# An antibody Fv against a DUF1236 domain

An arginine on a loop of the target lies at the centre of this site, where both chains of the starting antibody meet it. The target is a DUF1236 domain-containing protein from Nitrobacteraceae.

Target sequence: MGADAKGDKSGSTVGSAPAGGVNLTTEQRTEIRQTVLTANAPRATNVNFAVSVGTVVPRSVHVVEVPQTIVRIHPQWRGYRYFVVNDEIVIVEPRTLKIVAVLDV

Starting Fv: VH: EVQLVESGGGLVQPGGSLRLSCAASGFTFSNDEMNWVRQAPGKGLEWVGFIISGSGSETTEYSTSVKGRFTISRDNSKNTLYLQMNSLRAEDTAVYYCARYVIQVSIWFWGQGTLVTVSS VL: DIQMTQSPSSLSASVGDRVTITCRASSSIDYVHWYQQKPGKAPKLLIYDTSSLASGVPSRFSGSGSGTDYTLTISSLQPEDFATYYCQQLSSTSDTFGQGTKLEIK

Predicted structure:
């Protein structure tokens, strides 16, 4: 019970992030939670699409550039966009809006 | 109102160089994806490349037909997009359009184009 | 690069006809955009994300498709629809346009 709940925050993405698998340390998760999941985060509610890697996000969803905190931890996401749903950070490709990662921090 | 005005086209010999400019107005230039697309006379559209801003850096990508010869850059203080074309070939002859891509509404705004002719 | 092949390359049709233009990708893609271009003008977006009408585009235009096969349909051709039509795919690193379909009025 507790082991699975505490264990695999790096696997919080639906279907796991296949090509871009991201394993965040507890410290990295905490930093992201404190600096990214703020009152100003671009939150979406009542989404009607699968929040999983490979899904193309509707253009009606407000996305913004990933902050430097995320780029410093994962430089391959420089220029990528994100939004938040259910306190998960959803990373999307800037040109296609395809989900590449879902971070449960 | 969004406006994109290309300039710098002209006649150039094979092997030569030319720099195109695209003056932008009516939007926040630094935040948008900008593209170059060309159209040879009587032919279809061919994507040349794009530049996207991100977190203190710029990402560029190019079609295989121009990669290594063309460079896209921009100057946000002048709201201007550039295309530096080197080692020009006859097949580079085309009208060159700059285009703004606004992903949130999937709208492309196109300039009027500038003609580049590569001929001996 | 993904290749986009349009069919037909050209066609003639009468006002009021239903016209169908297809676009085939060399490998599976997520969506296409469709453009109309008249002589001497820059291209104009008609359909984005396969099936969504761009602002100001008449409802006689529609798009559909998935995977490798995509279609633009004009349900009742009007004289102002005389133009060349292009499909476009976007990826994270590139764009590709189809070669174009020239639509002429009989």

Every structure here, and every gain, loss or tie, is a computed estimate rather than a measurement. Residues are numbered sequentially along each chain, not by an antibody scheme. Each variant is made from and compared with the baseline, the best design so far.

## The centre and rim of the site

What does heavy S106D + light D30G + light S94N do?

Result: The variant is far inferior by the score, and the model cannot place it reliably. In the baseline, heavy S106 rests against target R59, light D30 touches target V56 and pairs with K98, and the light S94 backbone hydrogen-bonds to target R95. No single mutation can be blamed.

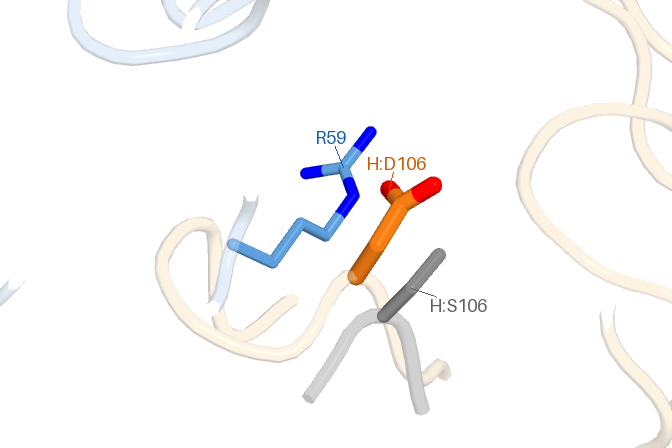
Heavy S106D overlaid on the baseline pose near target R59, with the old side chain gray, the new one orange and target residues blue. Dashes in these pictures mark polar contacts in a single prediction; the text counts only contacts that most of the models share.

How does heavy E33H + heavy Q104Y + light D95W fare?

Result: Predicted affinity is much lower, with no dependable binding geometry. Heavy E33 and light D95 both form salt bridges to target R95, whereas heavy Q104 only grazes the target. Removing both negative charges plausibly leaves that arginine uncompensated.

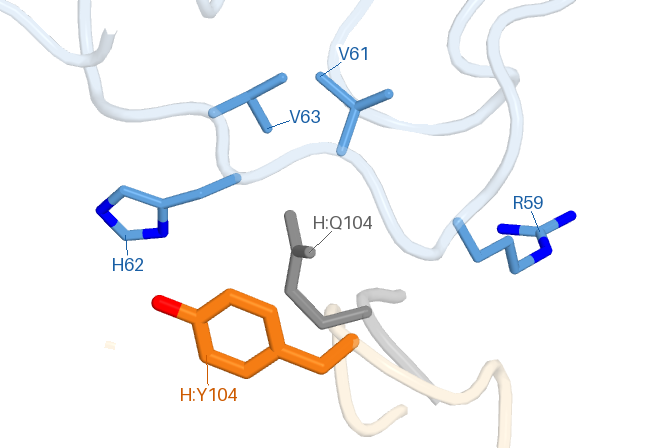
Heavy Q104Y overlaid on the baseline pose near target R59, V61, H62 and V63.

What about heavy I52D + heavy S55N + light Y31W?

Result: This variant comes out far behind in the prediction, its placement uncertain. It changes three contacts together: heavy I52 against target R95, heavy S55 hydrogen-bonded to target E65 and R78, and light Y31 lying on target V56 and bonded to R59.

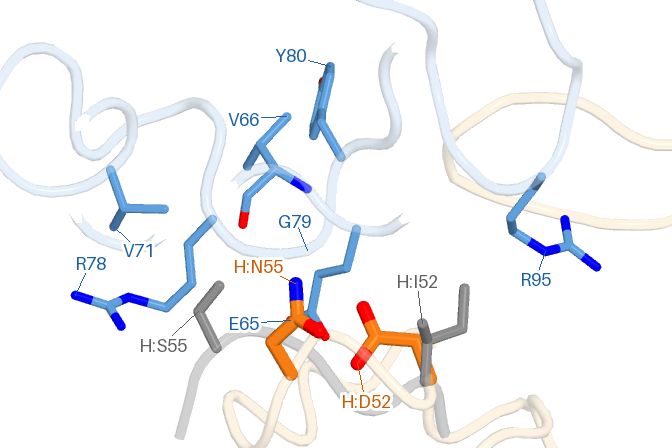
Heavy S55N + I52D overlaid on the baseline pose near target E65, R78 and R95.

## The light-chain loops

Does light S91G, in CDR-L3, change anything?

Result: The mutation is predicted to be neutral. This position hydrogen-bonds to target R95 through its backbone, which glycine also does. The nearby bond from light S94 to target R95 disappears at no evident cost.

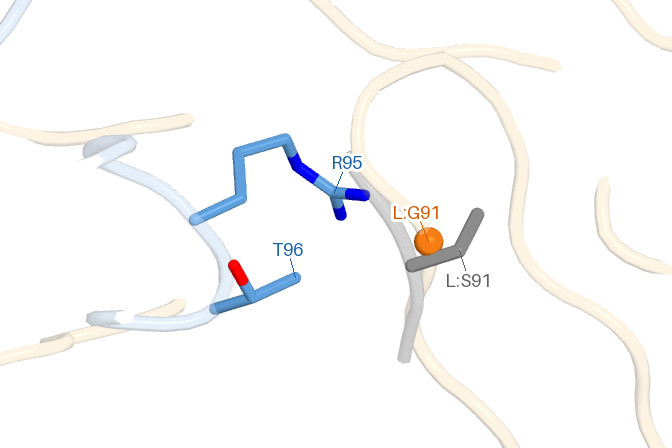
Light S91G beside target R95 and T96.

What happens when light D30N turns a CDR-L1 acid into an amide?

Result: The variant is predicted to bind much more weakly, and no reliable complex emerges. Asparagine is about the size of aspartate but uncharged, so the salt bridge to target K98 is the likely casualty.

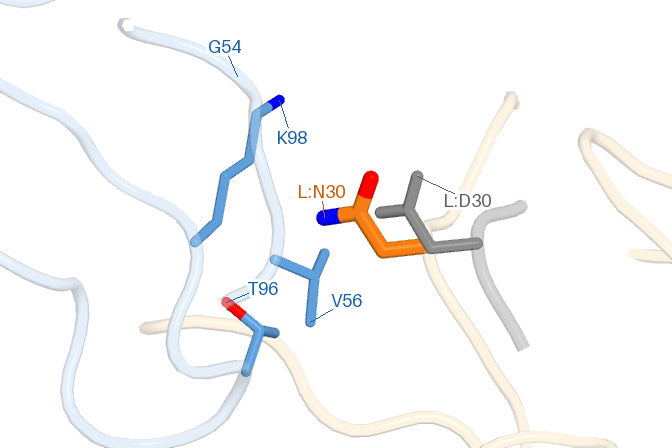
Light D30N near target V56, T96 and K98.

How does light S92G, in CDR-L3, compare?

Result: It is inferior by the score, with an unresolved docking position. The serine sits against target E93. Glycine removes that side chain and may also loosen the loop.

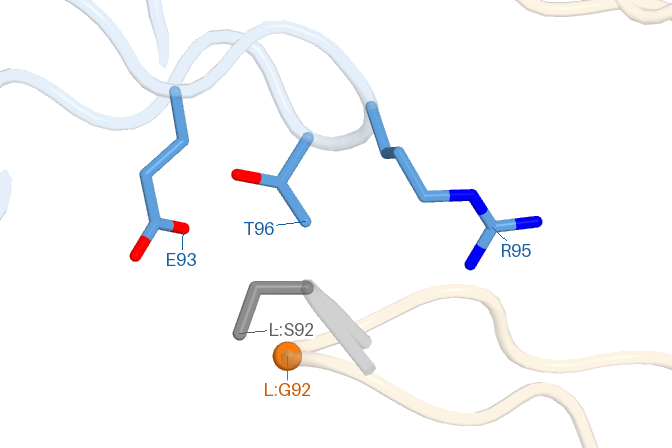
Light S92G overlaid on the baseline pose near target E93, R95 and T96.

## Around target R95

What does heavy F50H do in CDR-H2?

Result: It is predicted to be strongly deleterious, leaving the binding geometry in doubt. The phenylalanine lies against target R95. Histidine's smaller, more polar ring is probably a poorer partner for arginine.

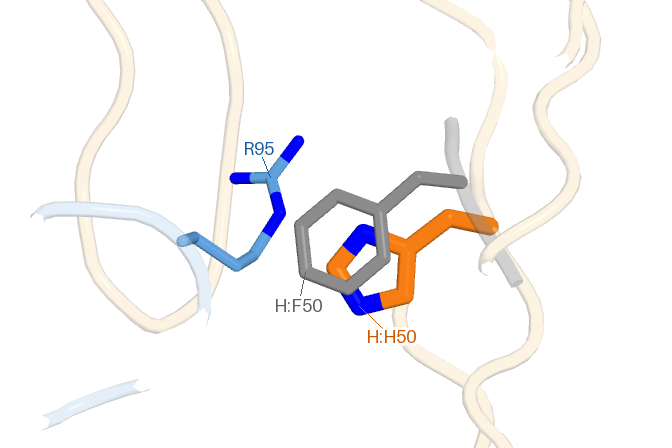
Heavy F50H beside target R95.

How does heavy E33D + light L90W + light D95A fare?

Result: Predicted affinity is far lower, and the model settles on no trustworthy arrangement. One acid paired with target R95 is shortened and the other removed. Light L90, which only brushes target R95 and T96, becomes much bulkier. Lost charge pairing or crowding could each contribute.

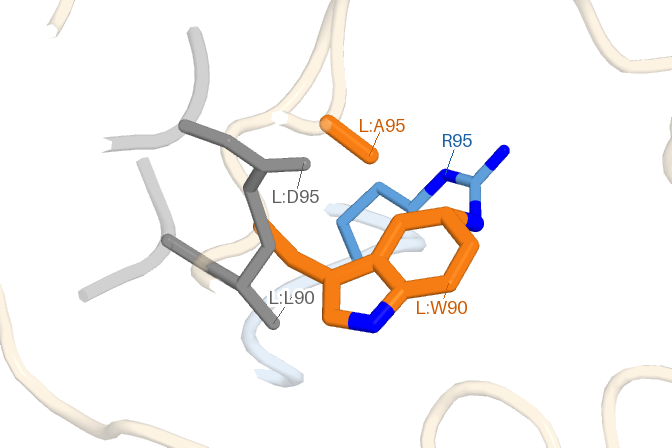
Light L90W + D95A near target R95.

What about heavy F50Y, which adds a hydroxyl to the ring?

Result: It comes out behind in the prediction, though less severely than histidine, and cannot be placed with confidence. Both replacements add polarity, suggesting that this spot beside target R95 prefers a nonpolar ring.

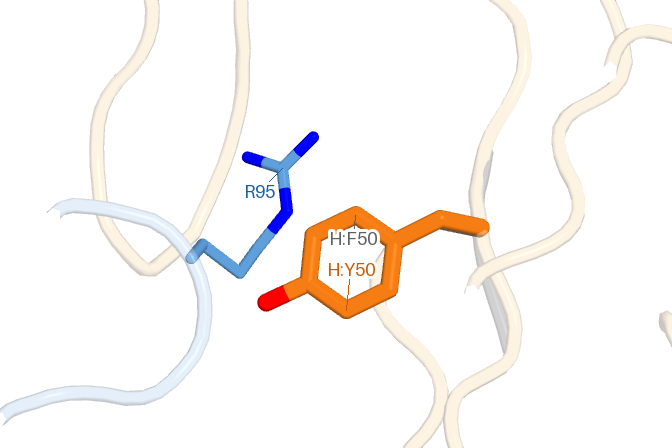
Heavy F50Y overlaid on the baseline pose beside target R95.

## The heavy-chain loops

What does heavy I52L + I103F + Q104E do?

Result: The variant is far inferior by the score, with no reliable fit. Both isoleucines touch target R95, and heavy I103 also meets target L97 and bonds to R59 through its backbone. Reshaping them may spoil the packing, but their effects cannot be separated from the glutamate's.

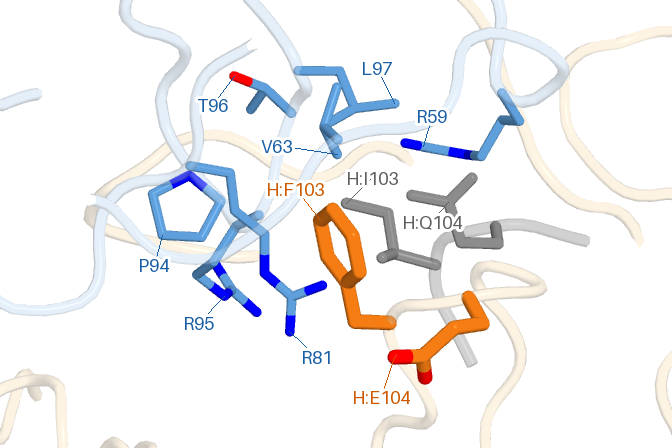
Heavy I103F + Q104E near target R59, R81, R95 and L97.

How does heavy I52R + T59I + Q104E compare?

Result: It is predicted to bind more tightly and becomes the baseline. Heavy R52 trades contact with target R95 for packing against P94 and a hydrogen bond to the G79 backbone. Heavy I59 reaches target R78, which threonine did not steadily touch, and heavy E104 forms a salt bridge with target R81.

Heavy S55 also gains a bond to target G79, and heavy I103 meets target P94. An acid suits this arginine-rich surface, but the credit belongs to the set.

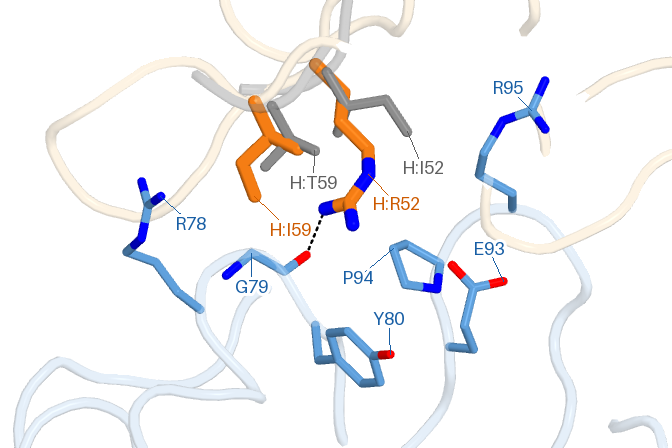
Heavy I52R + T59I near target R78, G79, E93 and P94.

What happens with heavy I107P in CDR-H3?

Result: The mutation is predicted to be beneficial and is carried forward. Isoleucine made no steady contact and proline only skims target R59, so the effect is probably indirect, perhaps through restraining the loop.

Heavy Y101 now lies against target R95 and bonds to its backbone. Heavy R52 exchanges its bond to target G79 for a salt bridge with E93. Heavy I59 loses touch with target R78, as does heavy I103 with target R95.

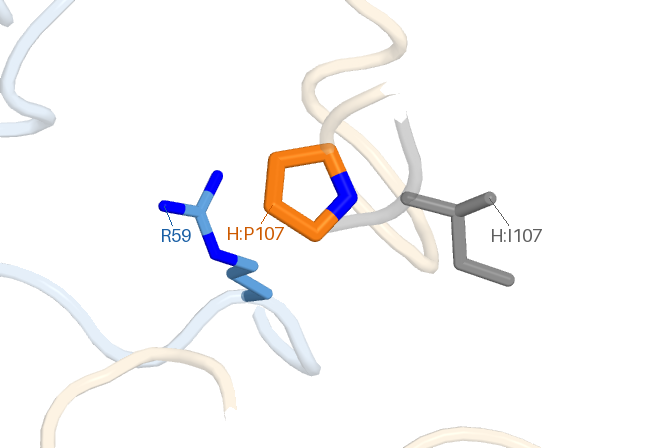
Heavy I107P near target R59.

## Facing target K98, R95 and R59

What does light D30N do on this baseline?

Result: Predicted affinity is lower. Asparagine still touches target V56 but loses the salt bridge to K98, and the pairing of heavy R52 with target E93 also goes. Two setbacks on different baselines suggest that the charge matters.

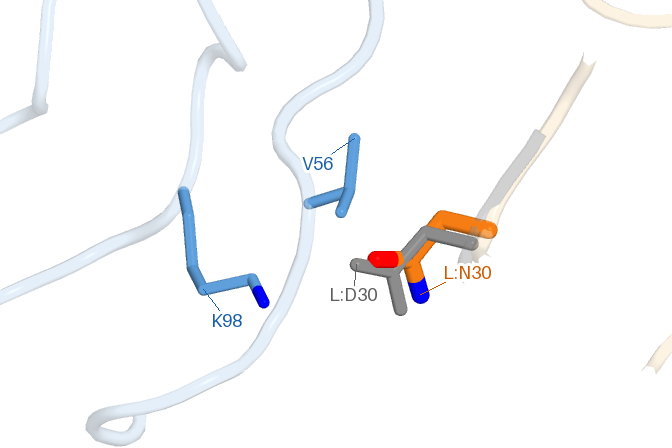
Light D30N beside target V56 and K98.

And light S91G on this baseline?

Result: It is again about level in the prediction and is not adopted. The backbone bond to target R95 persists, so the serine side chain appears dispensable.

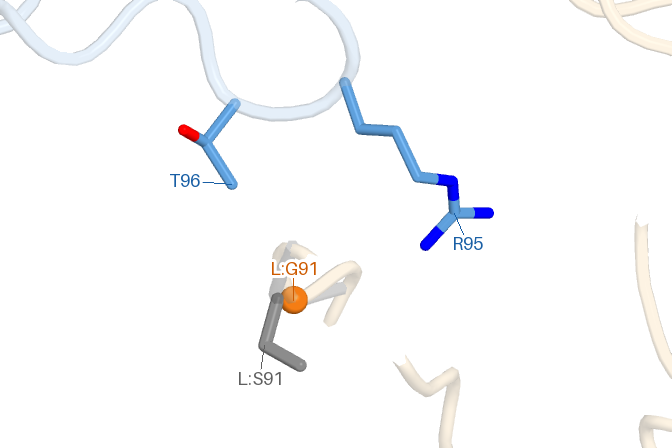
Light S91G next to target R95 and T96.

How does heavy E33A + light Y48N fare?

Result: The pair is predicted to be strongly deleterious, and the complex cannot be modelled with confidence. Alanine cannot form the salt bridge to target R95, while asparagine lacks the ring that framework residue light Y48 lays against target R59. Either loss could matter.

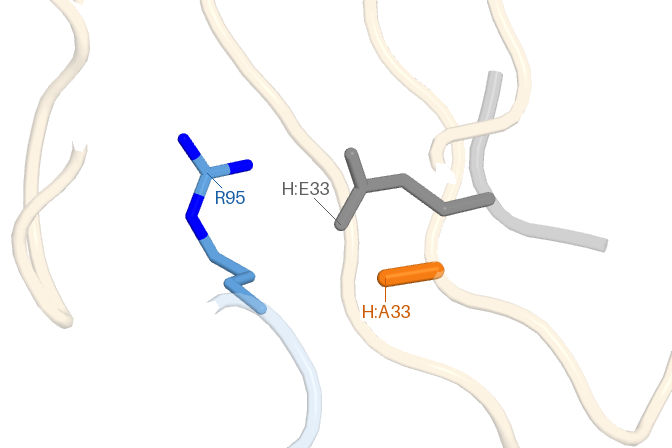
Heavy E33A beside target R95.

## The CDR-H2 edge

What does heavy G56K do?

Result: It is predicted to bind more weakly. Glycine lies at the fringe of target E65, R78 and G79, while lysine only brushes R78, and heavy S55 loses its backbone bond to target E65. Lysine may distort the turn or bring positive charge too near the arginine.

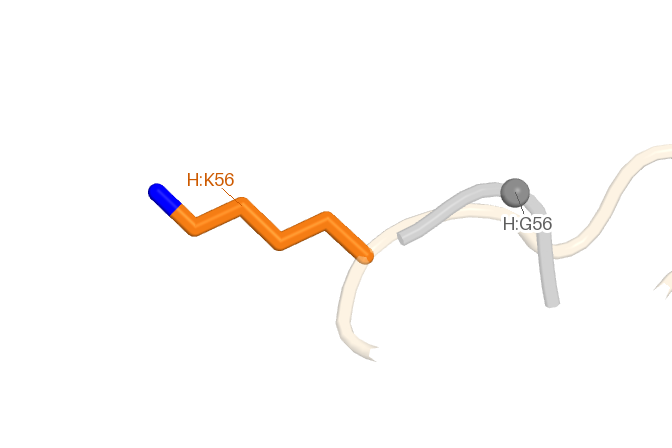
Heavy G56K, with the old binder overlaid on the new pose and no target residue close enough to draw.

What about heavy S53N + S106D?

Result: The variant is superior by the score and becomes the baseline. Neither old residue holds a steady contact at this stage. Heavy N53 just reaches target G79 and heavy D106 makes no lasting contact, so direct interactions do not explain the gain.

Elsewhere, the heavy V102 backbone bonds to target R59 and heavy P107 settles against it. Heavy R52 packs against target P94 but gives up E93, and heavy I103 leaves target P94. Heavy S106D also appeared in the first variant, a reminder that a losing combination does not condemn each member.

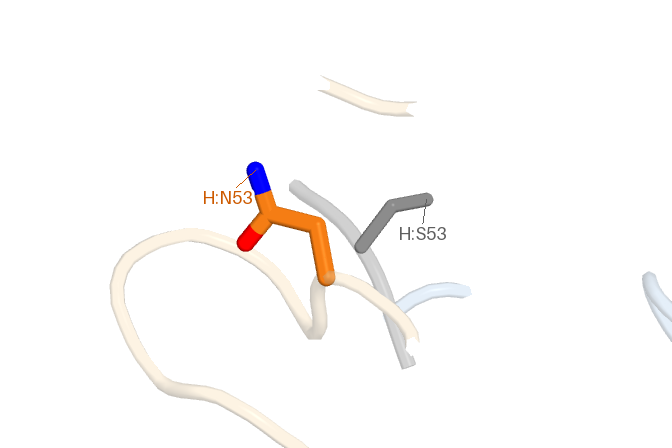
Heavy S53N, with no target residue close enough to draw.

How does heavy G54M compare?

Result: It is predicted to be neutral, and the baseline stays. Methionine lacks glycine's backbone bond to target R78. Heavy R52 loses contact with target P94, and heavy S55 loses bonds involving target E65 and G79. The contacts do not explain why these losses cost so little.

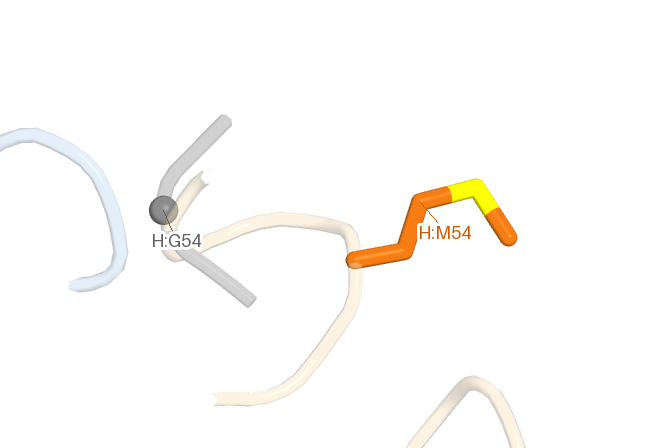
Heavy G54M, with the old binder overlaid on the new pose and no target residue near enough to show.

## The whole interface

The best design carries heavy I52R + S53N + T59I + Q104E + S106D + I107P and an unchanged light chain. It comes out far ahead of the start in the prediction, with a confidently modelled interface.

Final Fv: VH: EVQLVESGGGLVQPGGSLRLSCAASGFTFSNDEMNWVRQAPGKGLEWVGFIRNGSGSEITEYSTSVKGRFTISRDNSKNTLYLQMNSLRAEDTAVYYCARYVIEVDPWFWGQGTLVTVSS VL: DIQMTQSPSSLSASVGDRVTITCRASSSIDYVHWYQQKPGKAPKLLIYDTSSLASGVPSRFSGSGSGTDYTLTISSLQPEDFATYYCQQLSSTSDTFGQGTKLEIK

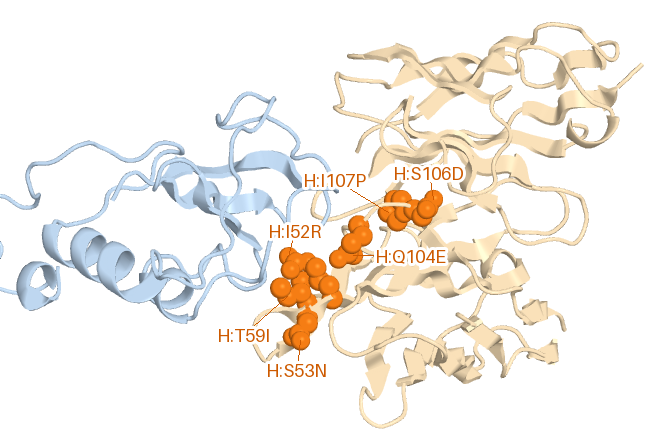
The final complex, with the target pale blue, the binder pale orange and the changed side chains as orange spheres.

The predictions favor acids and aromatic rings around the target's basic residues. Target R95 takes salt bridges from heavy E33 and light D95, rings from heavy F50 and Y101, and backbone bonds from light positions 91 and 94. Target R59 pairs with light D49 and is flanked by light Y48 and heavy Y101 and P107. Target K98 calls for an acid at light 30.

At the edges, the models favor small residues at heavy 55 and 56 beside target E65 and R78, and serine at light 92 against target E93. Heavy I103 supplies nonpolar packing against target R81 and L97. Proline at heavy 107 is the only gain traced to a single mutation.

The predictions argue against neutralizing light D30, making heavy F50 more polar, or introducing heavy K56 or light G92. Changing the acids around target R95 also looks risky, although those mutations were tested only in combinations.